# A nanobody against a HEPN domain protein

The target is a HEPN domain-containing protein from Nostocales, and the sequence shown may be just one domain of it.

Target sequence: MEDYQAAFMERHTDTETLNPIRKIGAMHFGGVTIECLLKAIICNTLPGVTSQNLRTHSYAELLKQHNKLKSKIDNFSEVRKWLDQVENPMGQHFIDMRYSGIEPDELNYKRWLHAYQSIKSWLLRQATQL

Starting nanobody: EVQLVESGGGLVQTGGSLRLSCTASGSISSFKAMGWYRQVPGTQYELVAGIVSTGSTNYEDSVKGRFTISRDNAKNTLYLQMNSLKPEDTGMYYCAGKYKGTGEDSWGQGTQVTVSS

Co-folded model of the target and the binder:
Amino acid sequence: MEDYQAAFMERHTDTETLNPIRKIGAMHFGGVTIECLLKAIICNTLPGVTSQNLRTHSYAELLKQHNKLKSKIDNFSEVRKWLDQVENPMGQHFIDMRYSGIEPDELNYKRWLHAYQSIKSWLLRQATQL
Amino acid sequence: EVQLVESGGGLVQTGGSLRLSCTASGSISSFKAMGWYRQVPGTQYELVAGIVSTGSTNYEDSVKGRFTISRDNAKNTLYLQMNSLKPEDTGMYYCAGKYKGTGEDSWGQGTQVTVSS
Repeated sequence: MEDYQAAFMERHTDTETLNPIRKIGAMHFGGVTIECLLKAIICNTLPGVTSQNLRTHSYAELLKQHNKLKSKIDNFSEVRKWLDQVENPMGQHFIDMRYSGIEPDELNYKRWLHAYQSIKSWLLRQATQL
Repeated sequence: EVQLVESGGGLVQTGGSLRLSCTASGSISSFKAMGWYRQVPGTQYELVAGIVSTGSTNYEDSVKGRFTISRDNAKNTLYLQMNSLKPEDTGMYYCAGKYKGTGEDSWGQGTQVTVSS
């Protein structure tokens, strides 16, 4: 059985290890980190949802499983922007970053890092409230 | 194992109301999340409403404003108040609970709700 809370913590540690030096890897693992956090929230707050229901890398598909969380995100444009930036760093999906050799420029990386830190903190706050 | 038993289903006319109850054989504080699912014949199960131990609720879009999930910890009972019922609300309604710790789910046997035109 997948343990999405443990996976979130491990992938966050991976992201922080890569961050100042390995920017492509940080963007890839940062996306996986937020995916795991979304899955953990969904599984812990709704009966009947299992890892098999959540076999996707799409944040939109995950949010379809949890209408309250989706509504909170949709009603707060800054959170929507952070989530979109983390899902699609540099204009492509984070999972596809594993195939990329194109380094982000400094401005794009700074924007991504801010979005990553912001959405992670915001989702953790929601987990205590949901 | 906490057993869940639904009741309160029945036949009702469009626009009517029903209140479903889900009575647990033990403490519902054993669950970190509880909810109601429904299945219309020939379709997949859908989550209708959920509630977590902190009281936060989650509703399927088609029932928002019409259905209310609640619980009574003293009676170990979960409720679904269903108002303004429509024919598309017809289906078998199941109570479910997700255990603290293990994360395993417990399910009831279901209660039939039929909404006539």

The site centers on the target's C43, N44 and T45 in a helix and the following loop, L46 to V49. It also includes H66 to K68 and the end of the chain, A127 to L130. Both chains are numbered sequentially, without antibody numbering. Structures and outcomes are all computed, so every verdict on binding is a prediction rather than a measurement. Each trial mutates the best design so far, called the parent sequence.

## A33P

The binder's A33, in CDR1, rests against the target's T45 and L46. After A33P, how well does this nanobody bind?

Probably far less well than before. No reliable binding arrangement emerges, and the mutation is dropped. Proline restricts the backbone, which may be costly in this sequence, but there are no contacts to confirm that.

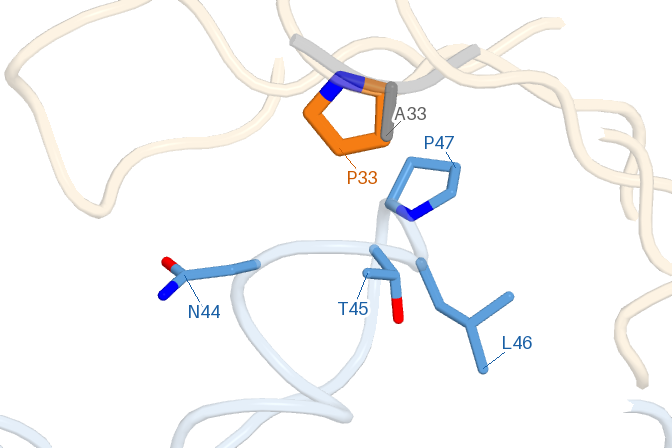
A33P beside the target's N44 to P47, with the old side chain gray, the new one orange and target residues blue. Each close-up shows one of several predicted models, with close polar atoms joined by dashes; the text counts only contacts that most of the models share.

## D105S

In CDR3, the binder's D105 hydrogen-bonds to the backbone of the target's G48. Would D105S disrupt binding?

Yes, predicted binding weakens, so D105 stays. Serine bonds to the target's P47 backbone instead. The binder's Y37 switches from P47 to G48, and its K98 gains backbone bonds, while its A33 and V52 lose touch with the target's L46 and L130, respectively. The shorter side chain may shift the fit at the expense of nonpolar contact.

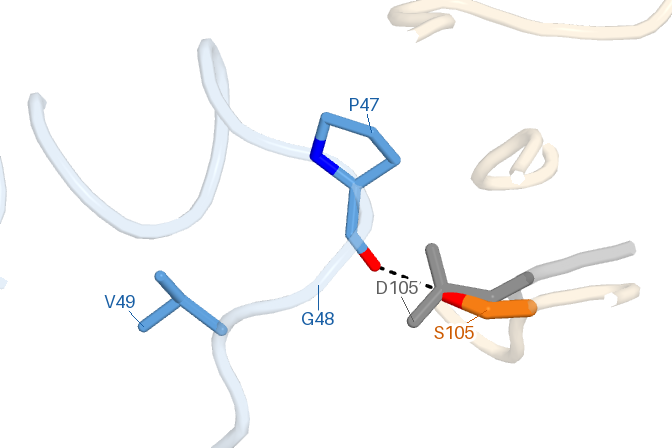
D105S with the target's P47, G48 and V49.

## D105W

Tryptophan now replaces the same binder aspartate that bonds to the target's G48. Is D105W an upgrade over the parent sequence?

No, it is predicted to be a large downgrade and is discarded. The complex cannot be modelled with confidence. Like serine, tryptophan lacks the carboxylate that seems to suit this backbone, and its bulk may also crowd the loop.

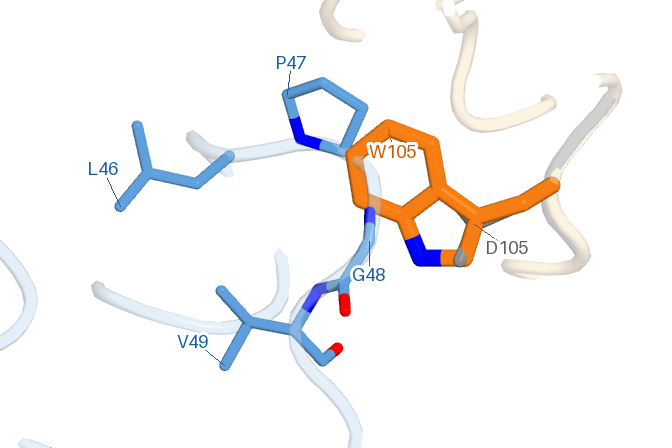
D105W laid onto the parent's pose, with the target's L46 to V49.

## A96I

The binder's A96, in CDR3, touches the target's P47. Is the A96I variant a poorer binder than the parent sequence?

No, it is predicted to bind better, and it becomes the parent sequence. Isoleucine keeps the P47 contact, although the binder's W107 loses touch with the target's G48. A larger nonpolar side chain probably covers the proline ring more fully.

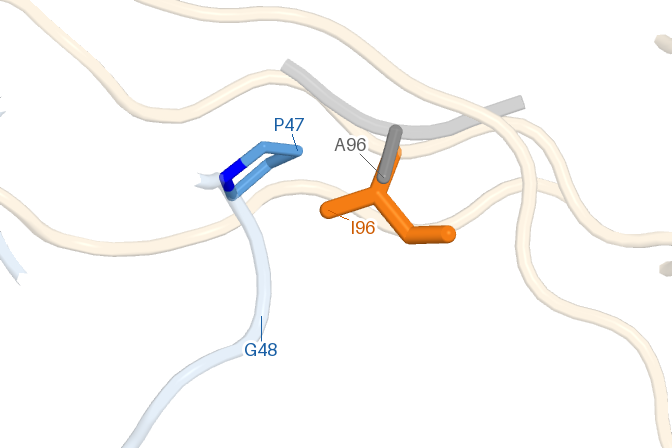
A96I next to the target's P47 and G48.

## S56E

In CDR2, the binder's S56 hydrogen-bonds to the target's K68 and lies against L130. Is the S56E variant a stronger binder?

No, it is expected to be much weaker, and S56 remains. Glutamate might seem a natural partner for lysine, yet no dependable pose is found. Its length or charge may fit poorly beside the end of the target chain.

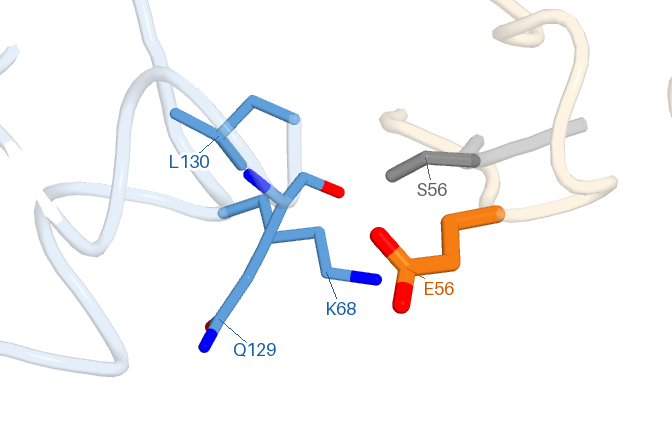
S56E near the target's K68, Q129 and L130.

## G35D

The binder's G35, in CDR1, only grazes the target's P47. After G35D, how well does the nanobody bind?

Probably far worse, so glycine is retained. The prediction offers no trustworthy placement for this variant. Aspartate likely forces both bulk and charge into a tight space beside a nonpolar ring.

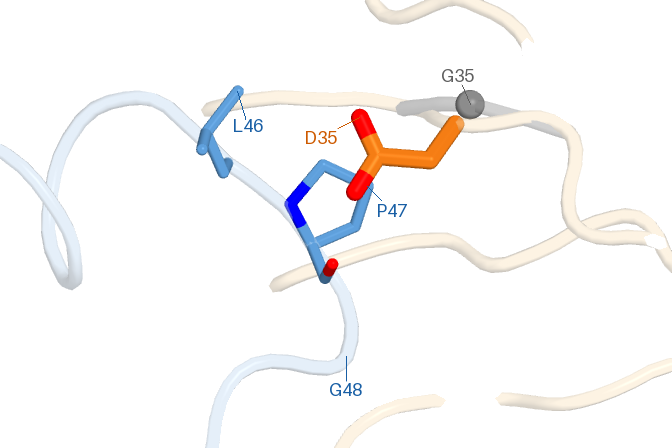
G35D superimposed on the parent's pose, with the target's L46, P47 and G48.

## K32F

The binder's K32, in CDR1, hydrogen-bonds to the target's N44. Would K32F disrupt binding?

Yes, binding is predicted to suffer, and the mutation is set aside. The nanobody adopts a different pose, with phenylalanine against the target's Q5, I41, N44 and A127. The ring cannot replace lysine's hydrogen bond and may favor another patch, though the changed pose makes a single cause hard to assign.

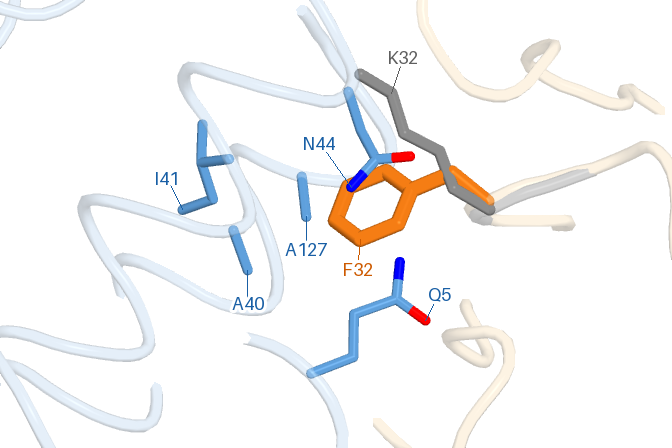
K32F with the target's Q5, A40, I41, N44 and A127, the old binder laid onto the new pose.

## K98R

In CDR3, the binder's K98 leans on the target's C43 and P47. Is K98R an upgrade over the parent sequence?

Yes, it is a predicted upgrade and is carried forward with A96I. Arginine stays against P47 and hydrogen-bonds to the target backbone at C43, L46 and V49. Its guanidinium group has several donors, which probably lets it hold several backbone carbonyls at once.

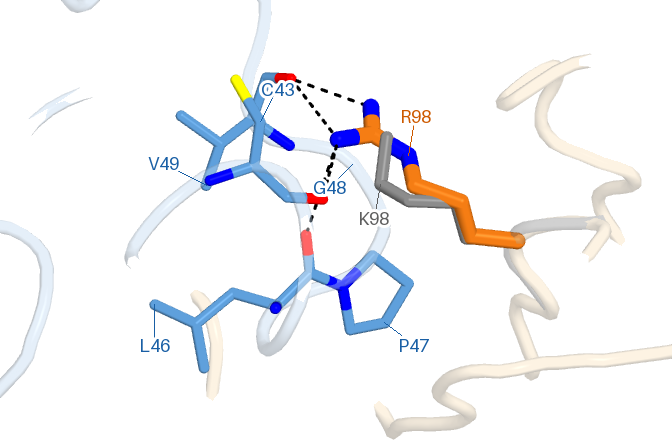
K98R with the target's C43 and L46 to V49.

## N58K

The binder's N58, in CDR2, touches the target's L46 and hydrogen-bonds to the backbone of N67 and K68. Is the N58K variant a poorer binder?

Yes, a far poorer one in the prediction, so N58 stays. No convincing complex forms in the model. Asparagine's short amide both donates and accepts hydrogen bonds. Lysine is longer, only donates, and brings positive charge near the target's K68, any of which could hurt.

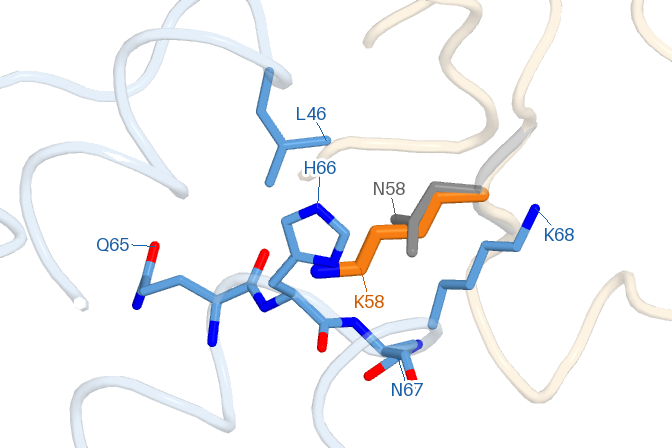
N58K placed on the parent's pose, with the target's L46 and Q65 to K68.

## S56N

The binder's S56 still bonds to the target's K68 and touches L130. Is the S56N variant a stronger binder?

No, it is expected to bind about as well, and the parent sequence is unchanged. Asparagine gives up K68 for a bond to the target's Q129 backbone and lies against Q129 and L130. The trade appears even, suggesting that this position accepts a compact, neutral polar residue more readily than glutamate.

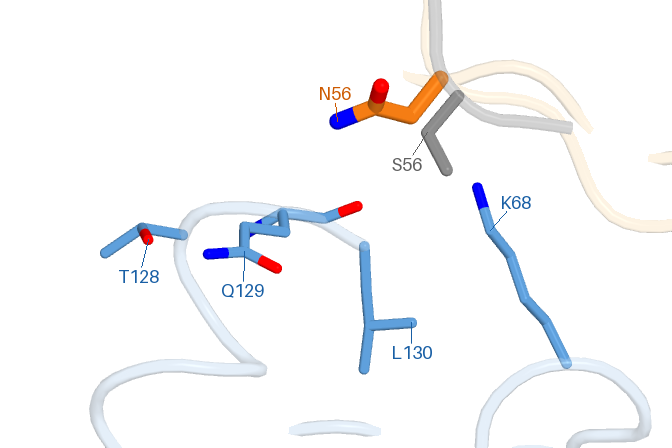
S56N with the target's K68 and T128 to L130.

## V52T

In CDR2, the binder's V52 sits against the target's T45. After V52T, how well does the nanobody bind?

Probably better than before, and V52T joins the parent sequence. Threonine touches both T45 and L130 of the target. The binder's T54 gains bonds to the target's Q129 and L130 backbone, while its S56 loses the bond to K68. Threonine keeps valine's branched shape but adds a hydroxyl, which may help CDR2 settle against the end of the target chain.

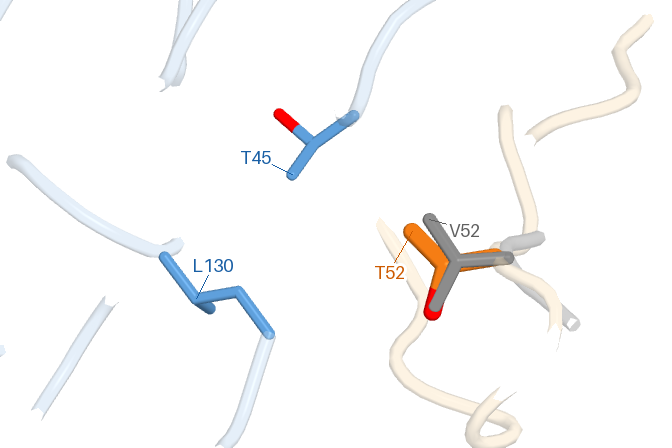
V52T with the target's T45 and L130.

## T52H

The binder's new T52 contacts the target's T45 and L130. Would T52H disrupt binding?

Yes, modelled binding declines, so threonine is kept. Histidine touches the same residues, and the binder's S56 regains its bond to the target's K68. However, the binder's T54 loses its backbone bonds and its A33 loses the target's T45. The larger ring probably nudges its neighbors away.

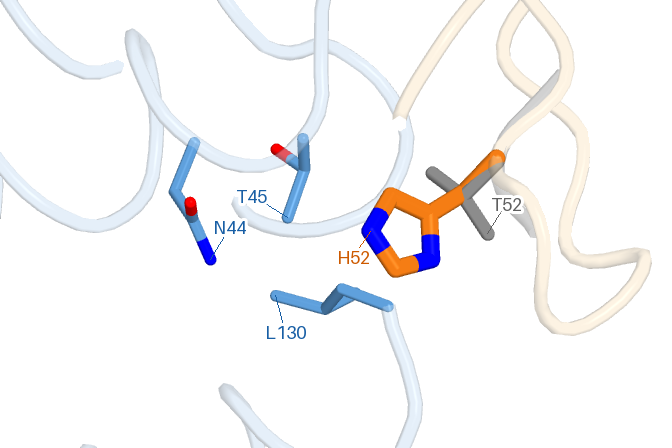
T52H alongside the target's N44, T45 and L130.

## A33N

In this parent sequence, the binder's A33 touches the target's T45. Is A33N an upgrade?

No, it is a predicted downgrade and is not kept. Asparagine bonds to the target's N44 backbone and touches T45, L46 and P47, while the binder's T57 backbone gains a bond to the target's K68. These added contacts do not explain the decline. Burying a polar amide against a largely nonpolar surface may cost more than it returns.

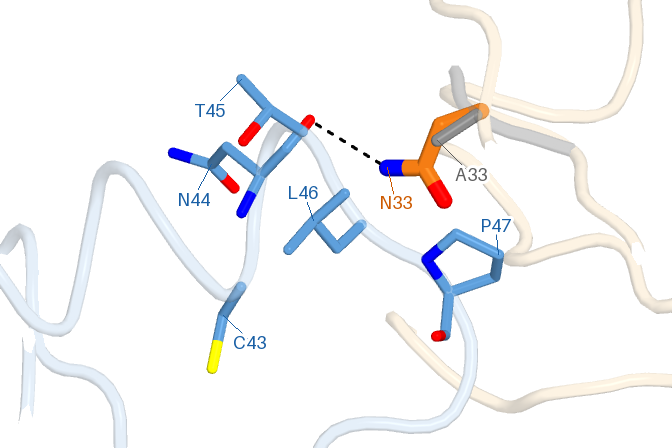
A33N with the target's C43 to P47.

## S30R+A33P+I96V

The binder's S30, in CDR1, has no lasting target contact, its A33 touches the target's T45, and its I96 touches P47. Is the S30R+A33P+I96V variant a poorer binder than the parent sequence?

No, it is predicted to bind better, and all three mutations are kept. R30 makes no consistent contact, V96 stays on the target's P47, and P33 lies along N44 to P47. The binder's K32 leaves the target's N44 and bonds to the L130 backbone.

Proline's ring may suit this surface, but no single mutation can take the credit. A33P alone fared very badly in the starting design, so its effect seems to depend on the surrounding sequence.

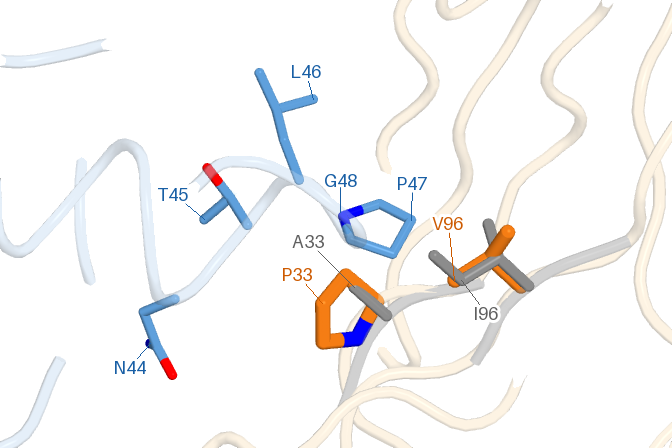
A33P+I96V with the target's N44 to G48.

## N58Q

The binder's N58 now touches the target's L46 and K68, and hydrogen-bonds to H66 and the backbone of N67 and K68. Is the N58Q variant a stronger binder?

No, it is predicted to be weaker, so N58 remains. Glutamine keeps those hydrogen bonds but leans on H66 in place of K68. The binder's T57 backbone gains a bond to the target's K68, while its D61 loses one to N67. As with lysine, extra length may fit poorly here, even with the amide preserved.

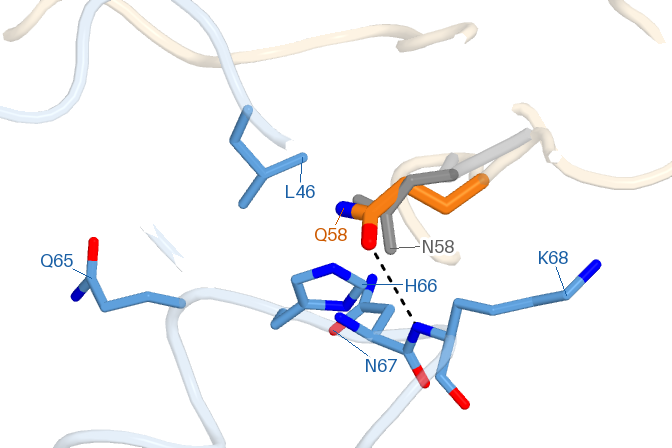
N58Q with the target's L46 and Q65 to K68.

## What this target wants from a binder

The best design overall carries S30R+A33P+V52T+A96V+K98R relative to the start. It is predicted to bind far better, with a confidently modelled interface.

Final sequence: EVQLVESGGGLVQTGGSLRLSCTASGSISRFKPMGWYRQVPGTQYELVAGITSTGSTNYEDSVKGRFTISRDNAKNTLYLQMNSLKPEDTGMYYCVGRYKGTGEDSWGQGTQVTVSS

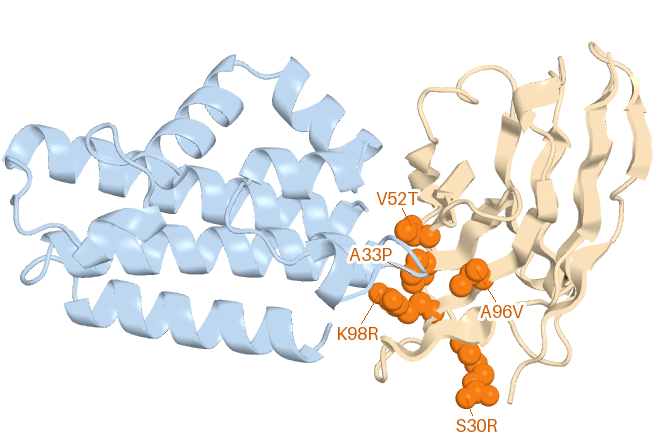
The whole final complex, with the target pale blue, the binder pale orange and the side chains that differ from the start as orange spheres.

Around the target's T45 to P47, the predictions favor close nonpolar contact. The binder supplies it through isoleucine or valine at 96, framework Y37 and L47, and, in the final sequence context, proline at 33. For the target loop's backbone, they favor hydrogen-bonding partners: arginine at binder position 98 and aspartate at 105.

On the CDR2 side, they favor compact polar residues. The binder's T52 and T54 meet the end of the target chain, serine or asparagine serves at 56, and N58 engages the target's H66 to K68, supported by Y59 and D61.

In the binder, the predictions argue against aspartate in place of G35, phenylalanine in place of K32, asparagine at 33, histidine at 52, glutamate at 56, longer side chains at 58, and serine or tryptophan at 105. Extra contacts alone do not ensure better predicted binding, so each mutation needs judging together with its neighbors.